# Reading a nanobody interface with a YcgL domain-containing protein

The target is a YcgL domain-containing protein.

Target sequence: MQREEIKTKQAQGASFDTHIIANPANPREWIVLLKKGAGTSFFLVDQQEQVESFADLNGLIEELRLLGIKGAEIHL

Starting nanobody binder, numbered sequentially along the chain: QVQLVESGGGLVQAGGSLRLSCAASGFTGIIATMGWYRQAPGKQRELVAAIILGVVTEYADFVEGRFTISRGNAKNTVYLQMNSLSVEDTAVYYCATDEELVLGHPPDYWGQGTQVTVSS

Computed backbone of the complex, before any changes:
Amino acid sequence: MQREEIKTKQAQGASFDTHIIANPANPREWIVLLKKGAGTSFFLVDQQEQVESFADLNGLIEELRLLGIKGAEIHL
Amino acid sequence: QVQLVESGGGLVQAGGSLRLSCAASGFTGIIATMGWYRQAPGKQRELVAAIILGVVTEYADFVEGRFTISRGNAKNTVYLQMNSLSVEDTAVYYCATDEELVLGHPPDYWGQGTQVTVSS
């Protein structure tokens, strides 16, 4: 799911359970999983539909705040 | 070659328990999800439970806390512990996996299925 889709769905009243997970391809980086209710899950992807990976956790958290995400679970 | 081997299905009385097992082999990449789906006669195949990247579990609403998905000690093995079974849980149960970090599509690989039959 791209950032604009996340913003649009939240403006429509959707909420996400947000998970921050170590990137299995590069364990020093982080990826974001968004879970909508009991149903479907989506990774945060870039404009090329590739899973976005973050090297800086502080930067990742600021991106989540800009998206209007109120909380997240981090898996070490 | 990718293989998914299910076991543990069978006949059980209502209120009983079963433990399903799935072992995956032949994967060359990362297994992003492992999970269980079921299909009852005349119904669509539906998600029962899944583990994403070994850490995030998902359950269908109808599970109602009765089933637990877990990883085995062996790599690429998952279990489904099914408790308090009812006749409505009668179905073929399929193990399924994805190798890619792209969700929101049907799983890439499926097992042959194991029959679970719950008698009253």

Every structure and binding outcome here is a computational prediction, and none comes from an experiment.

## CDR2 and CDR3 against the target's strands

Problem: Can you tell me whether L103M, in the binder's CDR3, improves or worsens predicted binding?

Solution: Neither; it looks neutral. The binder's Leu103 rests against target Ser41 and Phe43, and methionine reaches the same pair. One flexible, nonpolar side chain apparently stands in for another of similar size. The starting design remains the baseline, the best design so far, on which each trial is built.

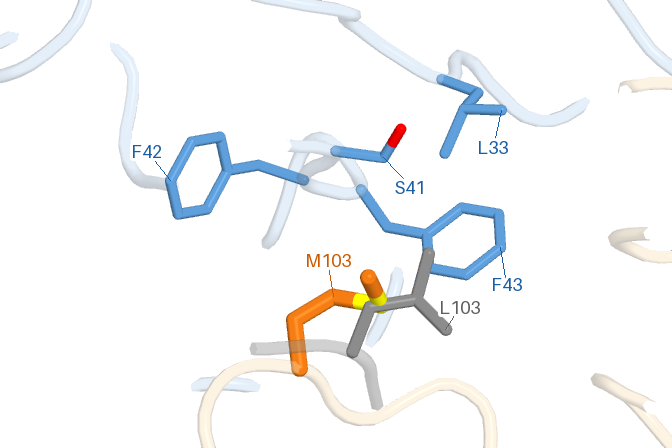
L103M beside target Ser41 and Phe43, with the old side chain in gray, the new one in orange and the target's residues in blue. Only one of the repeated predictions is pictured each time, with dashes for its possible hydrogen bonds; the text follows the consensus of the predictions, so the two can differ.

Problem: What does I52N, in CDR2, do to binding?

Solution: It greatly weakens predicted binding. The binder's Ile52 lies against target Leu33, and with asparagine the binder cannot be placed reliably. A polar amide is probably a poor partner for leucine, which offers no side-chain hydrogen bonds to replace those made with water. Ile52 stays.

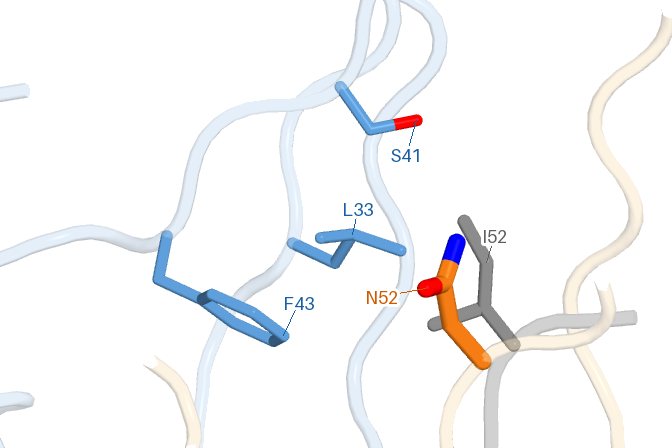
I52N with target Leu33, Ser41 and Phe43.

Problem: Can you explain what L103T, in CDR3, does to binding?

Solution: It leaves predicted binding about unchanged. Threonine keeps leucine's contact with target Phe43 and trades the packing against target Ser41 for hydrogen bonds to the backbone of both residues. The polar gain may offset the loss of nonpolar surface. The baseline keeps Leu103.

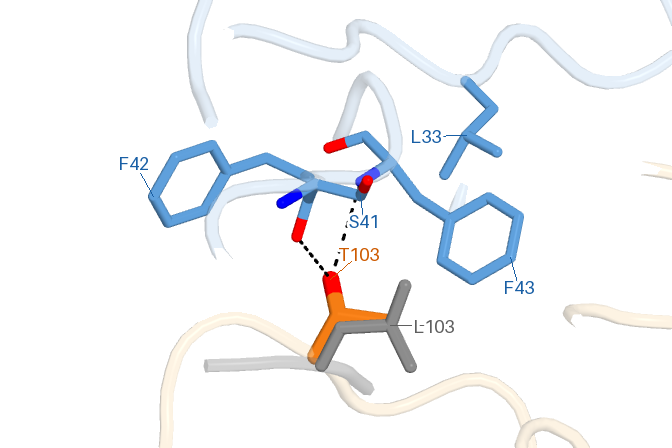
L103T with target Ser41, Phe42 and Phe43.

Problem: Does V56Y, in CDR2, improve or worsen binding to the target?

Solution: It worsens predicted binding sharply. The binder's Val56 nestles among target His19, Leu33 and His75, whereas the tyrosine variant has no dependable bound arrangement. The likely reason is that a large ring cannot fit a space suited to valine. The swap is dropped.

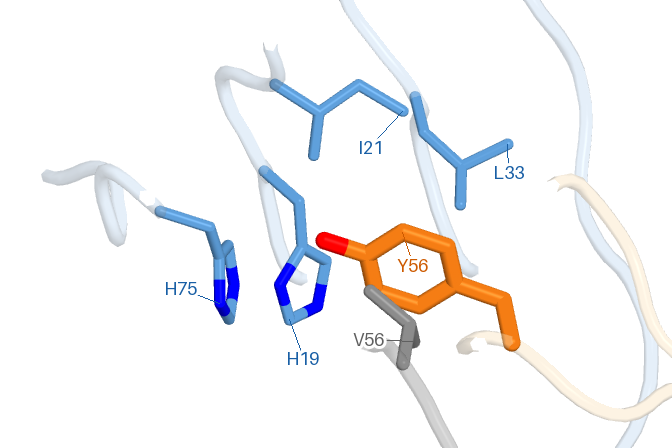
V56Y with target His19, Ile21, Leu33 and His75.

Problem: What does T57V, in CDR2, do to binding?

Solution: Nothing notable; predicted binding holds steady. The binder's Thr57 makes a backbone hydrogen bond to target Lys35, and valine preserves it, as one might expect of a bond that needs no threonine hydroxyl. Elsewhere, binder Leu101 loses touch with target Pro24 at no evident cost. The baseline is unchanged.

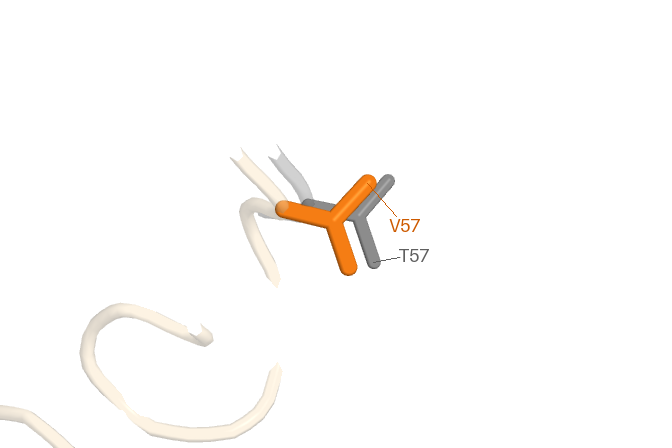
T57V, with no target residue near enough to be drawn.

Problem: How does I52Y, in CDR2, affect binding, and why?

Solution: It severely impairs predicted binding. Isoleucine meets target Leu33, but tyrosine leaves the complex too uncertain to read contacts from. Taken with the asparagine trial, this suggests that binder position 52 needs a side chain both nonpolar and moderate in size. Ile52 is retained.

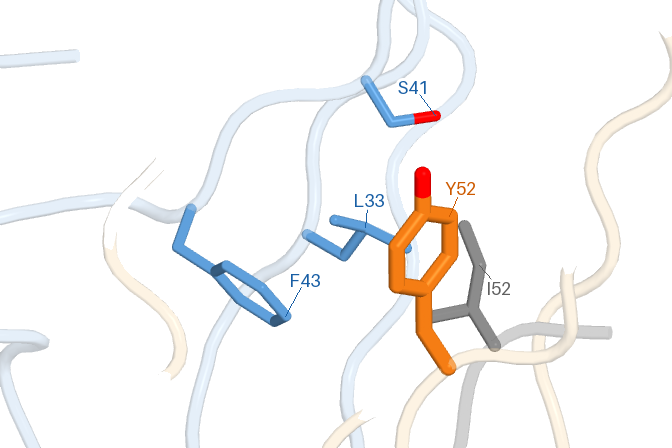
I52Y with target Leu33, Ser41 and Phe43.

Problem: Can you tell me whether V56T, in CDR2, improves or worsens binding?

Solution: It worsens predicted binding greatly. Valine's fit against target His19, Leu33 and His75 gives way to an unsettled complex. Threonine has nearly the same shape, with a hydroxyl replacing one methyl group, so the site appears sensitive to polarity as well as bulk. Val56 stays in the binder.

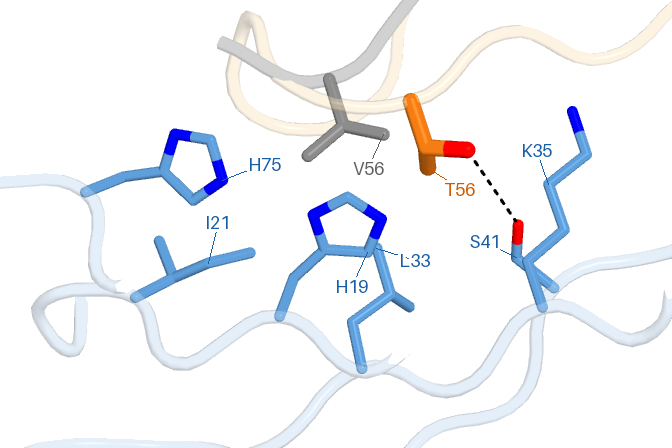
V56T with target residues including His19, Leu33 and His75.

## CDR3 and its neighbours around target Phe43

Problem: What does G104N, in CDR3, do to binding?

Solution: It strengthens predicted binding. Neither glycine nor asparagine holds a consistent contact with the target here, and the gains appear elsewhere. Binder Leu47 and Glu58 now touch target Ala38, and Glu58 forms a hydrogen bond to the backbone of target Gly39. Replacing a flexible glycine may steady CDR3 and adjust how the binder sits. G104N joins the baseline.

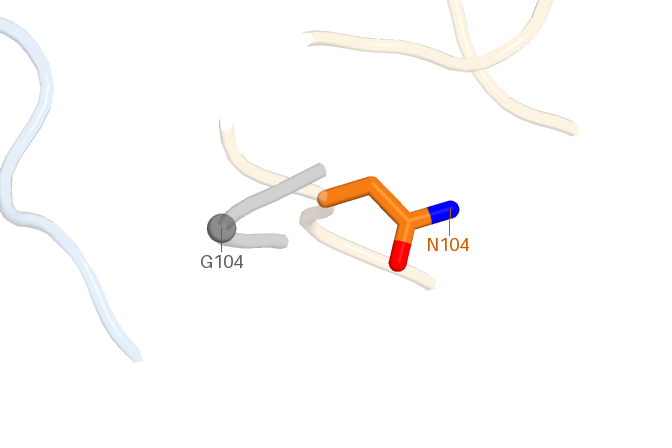
G104N, with no target residue within drawing range.

Problem: Can you explain what L101V, in CDR3, does to binding?

Solution: It badly impairs predicted binding. In the baseline, binder Leu101 spans target Pro24, Phe43 and Val51, and with valine no trustworthy placement emerges. Valine is also nonpolar, but it is shorter and branches nearer the backbone, so it probably lacks the reach for this patch. The swap is discarded.

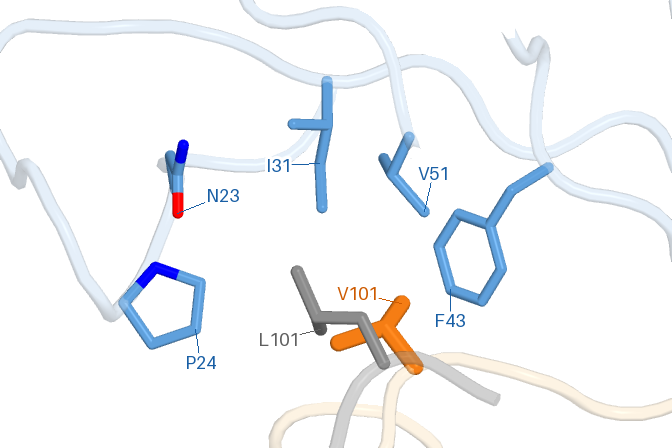
L101V with target residues including Pro24, Phe43 and Val51.

Problem: Do L53H in CDR2 and L101F and L103V in CDR3 together improve or worsen binding?

Solution: They worsen predicted binding by a wide margin. All three binder leucines touch target Phe43. Leu53 also meets the target's Ile21 and Pro24, Leu101 its Pro24 and Val51, and Leu103 its Ser41 and Phe42. After the swaps, the binder's position is uncertain. A polar histidine in this greasy cluster is a plausible cause, but the trial cannot single out one swap. None is kept.

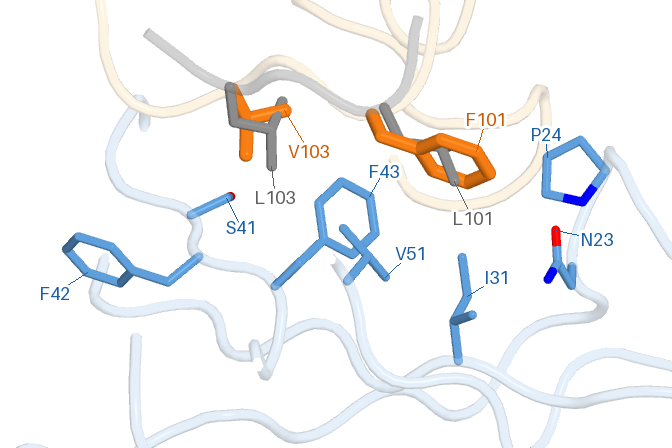
L101F and L103V with target residues including Pro24, Ser41, Phe43 and Val51.

Problem: What does L101Y, in CDR3, do to binding?

Solution: Nothing notable; computed binding stays about level. Tyrosine keeps leucine's contacts with target Pro24, Phe43 and Val51, reaches target Ile31 and forms a hydrogen bond to target Asn23. There seems to be room for a ring, although the added contacts bring no clear benefit. The baseline does not change.

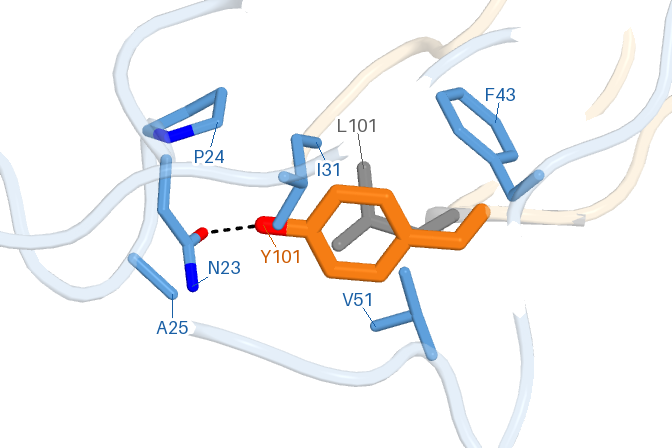
L101Y with target residues including Asn23, Pro24, Ile31, Phe43 and Val51.

Problem: How do L53V and E58A in CDR2, together with L103I in CDR3, affect binding?

Solution: They strongly impair predicted binding, and no reliable complex results. In the baseline, binder Glu58 lies against target Lys35 and Ala38 and forms hydrogen bonds to target Ser41 and the Gly39 backbone. Alanine has no side-chain group for such bonds. The other swaps reshape two binder leucines that meet target Phe43, so lost polar bonds, poorer packing or both may be responsible. All three swaps are dropped.

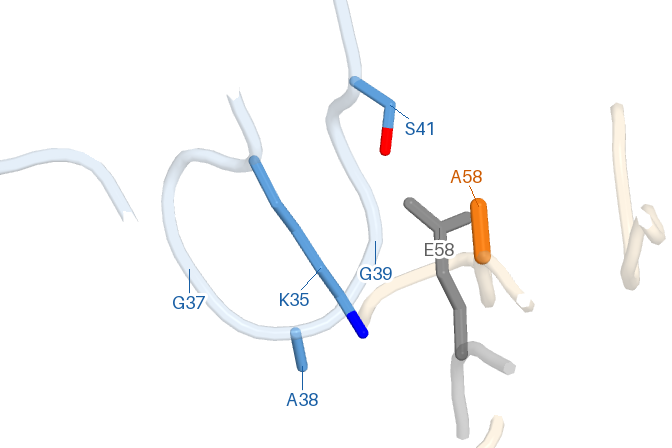
E58A with target residues including Lys35, Ala38, Gly39 and Ser41.

Problem: Can you tell me whether A32I in CDR1, E58D in CDR2 and L101Y in CDR3 together improve or worsen binding?

Solution: They improve predicted binding. Binder Ile32 touches target Phe43 as alanine does, but offers more nonpolar surface. Binder Asp58 gives up glutamate's contacts with target Ala38 and Ser41, keeps those with target Lys35 and Gly39, and adds a salt bridge to that lysine. Binder Tyr101 holds target Phe43 and Val51 but lets go of Pro24.

Elsewhere, binder Ile52 gains target Phe43, and binder Asn104 forms a hydrogen bond to the backbone of target Ser41. Binder Leu47 and His105 lose target Ala38 and Gly39, respectively. The salt bridge and fuller packing around Phe43 may both help, but the gain belongs to the set, and L101Y alone looks neutral. All three swaps enter the baseline.

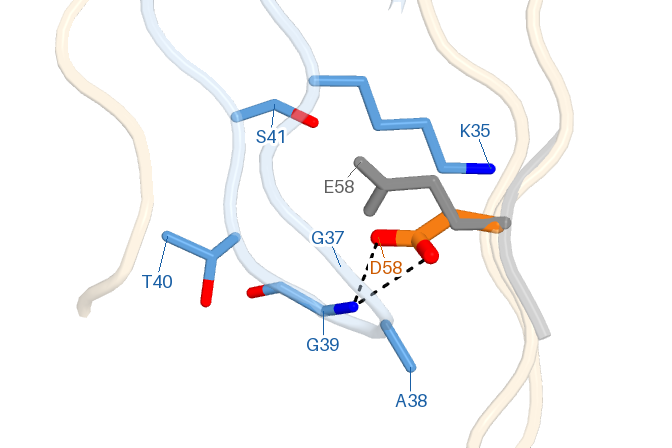
E58D with target residues including Lys35, Ala38, Gly39 and Ser41.

## The CDR2 contact patch and the interface rim

Problem: What do V56Y and T57E in CDR2, along with Y101L in CDR3, do to binding?

Solution: They weaken predicted binding drastically. The baseline sets binder Val56 against target His19, Leu33 and His75, binder Thr57 beside target Lys35, and binder Tyr101 on target Phe43 and Val51. The variant finds no convincing placement. V56Y is the leading suspect because it is so damaging alone, though the other swaps may contribute. The baseline stands.

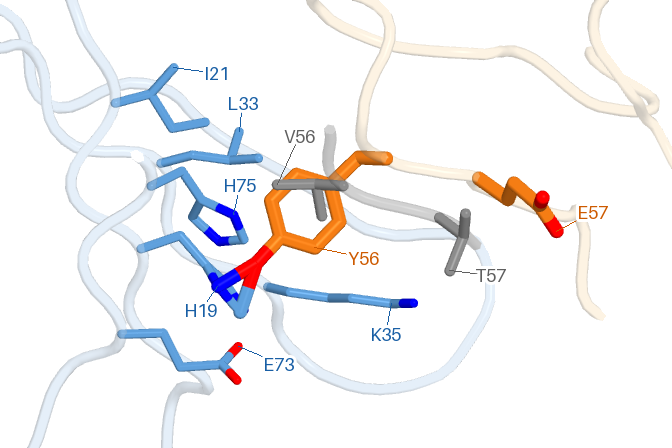
V56Y and T57E with target residues including His19, Leu33, Lys35 and His75.

Problem: Can you explain what H105L, in CDR3, does to binding?

Solution: It leaves modelled binding essentially unchanged. Neither histidine nor leucine keeps a lasting contact with the target in this setting, which may be why the change in chemistry matters little. Neighbouring binder Asn104 picks up target Phe42 without clear benefit. The baseline keeps His105.

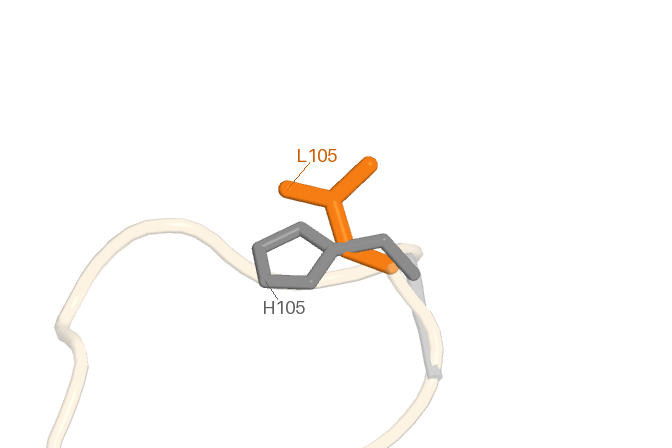
H105L, with no target residue close enough to appear.

Problem: Does V56A, in CDR2, improve or worsen binding to the target?

Solution: It worsens predicted binding greatly. Where valine sits against target His19, Leu33 and His75, alanine only grazes the first two and probably leaves a gap. Binder Tyr101 gains a hydrogen bond to target Asn23 and contact with target Ile31, but these do not make up the loss. Larger, more polar and smaller replacements all fare poorly, and binder Val56 stays.

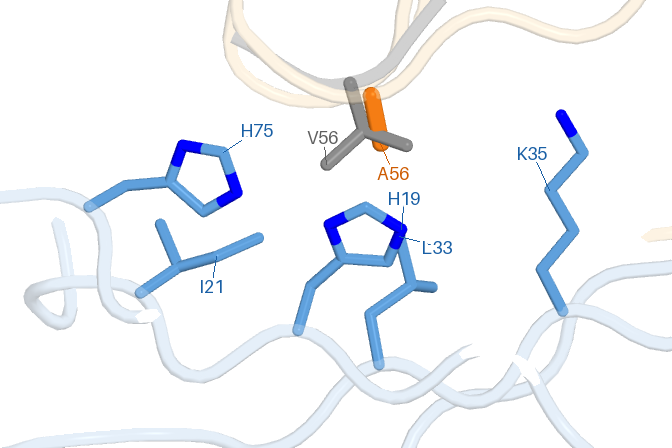
V56A with target residues including His19, Leu33 and His75.

Problem: What does T33R, in CDR1, do to binding?

Solution: It strengthens predicted binding. Binder Thr33 has no persistent target contact, and arginine merely brushes target Gly39, while binder Leu103 loses target Ser41. These contacts do not explain the gain, though arginine's length or positive charge may play a part. T33R is carried into the baseline.

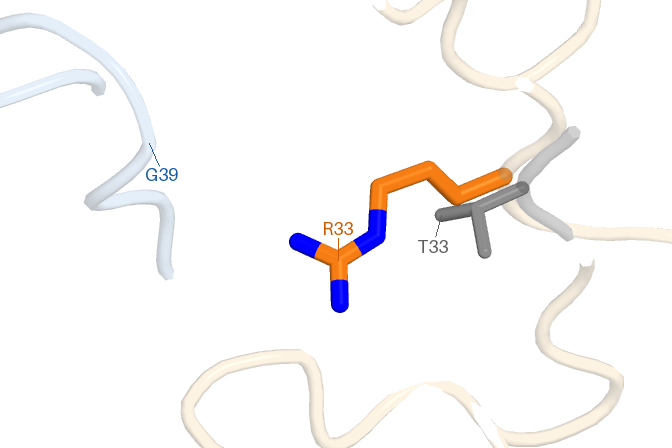
T33R with target Gly39.

Problem: How does D98T, in CDR3, affect binding, and why?

Solution: It leaves predicted binding much the same. Neither side chain engages the target consistently, so the negative charge seems dispensable here. Binder Leu103 regains target Ser41 with no notable effect. The baseline keeps Asp98.

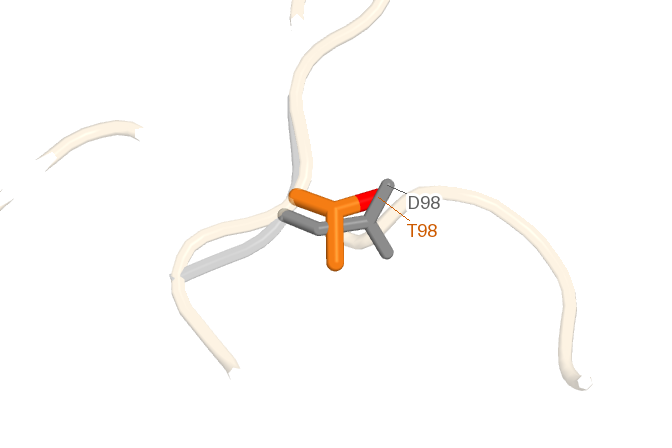
D98T, with no target residue near enough to show.

Problem: Can you tell me whether R33H, in CDR1, improves or worsens binding?

Solution: It worsens predicted binding sharply. Histidine loses arginine's faint touch on target Gly39. Binder Val56 also loses target Ile21, while binder Leu103 regains target Ser41. Such small shifts hardly explain so large a drop, although a shorter, mostly uncharged histidine would lack any benefit of arginine's reach or charge. Arg33 stays in the binder.

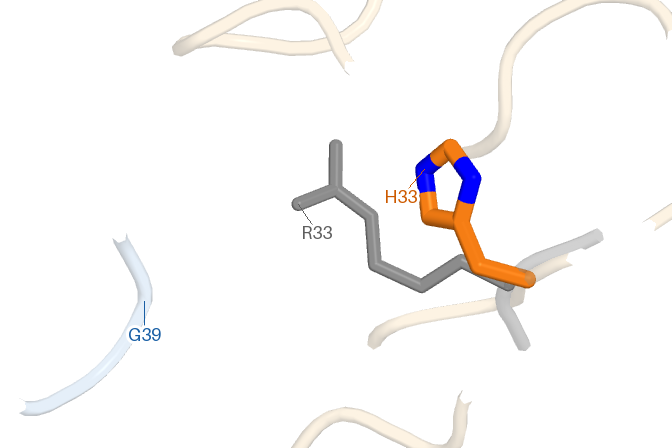
R33H with target Gly39.

## The whole interface

The best design overall carries A32I, T33R, E58D, L101Y and G104N. It is predicted to bind far better than the starting nanobody, and its interface is modelled with confidence.

Final sequence: QVQLVESGGGLVQAGGSLRLSCAASGFTGIIIRMGWYRQAPGKQRELVAAIILGVVTDYADFVEGRFTISRGNAKNTVYLQMNSLSVEDTAVYYCATDEEYVLNHPPDYWGQGTQVTVSS

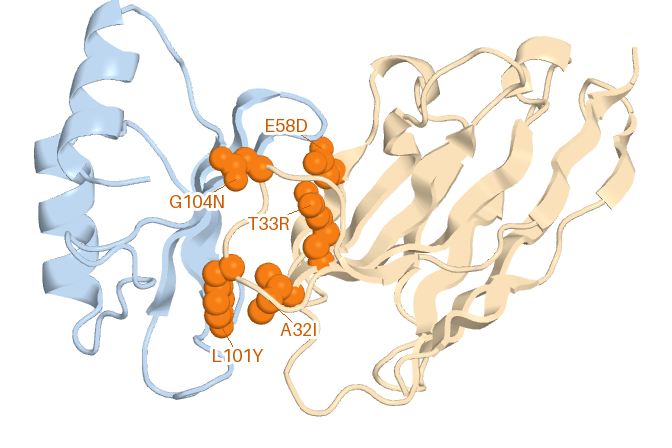
The final complex, with the target in pale blue, the binder in pale orange and the side chains that differ from the start as orange spheres.

The predictions favor a binder that covers the target's strands with closely fitted nonpolar side chains. In CDR2, Ile52 meets target Leu33 and Phe43, and Val56 fits among target His19, Ile21, Leu33 and His75. Both appear to need compact, branched hydrocarbon side chains. Binder Leu53 and Val55 extend this patch, and binder Ile30 touches target Pro24, though none of these three is tested alone.

Around target Phe43, the favored binder also places Ile32, Tyr101 and Leu103. Position 101 seems to need the reach of leucine or tyrosine, while position 103 accepts methionine or threonine too. Beside target Lys35, binder position 57 supplies a backbone hydrogen bond with either threonine or valine, and binder Asp58 supplies a salt bridge. At the rim, the predictions favor binder Asn104, which ends up against target Phe42, and binder Arg33, whose role remains unclear.

The binder changes to avoid, by these predictions, are polar or bulky side chains at 52 and 56, alanine at 56, valine at 101 and histidine in place of Arg33. Altering several of the leucines around target Phe43 at once also looks risky.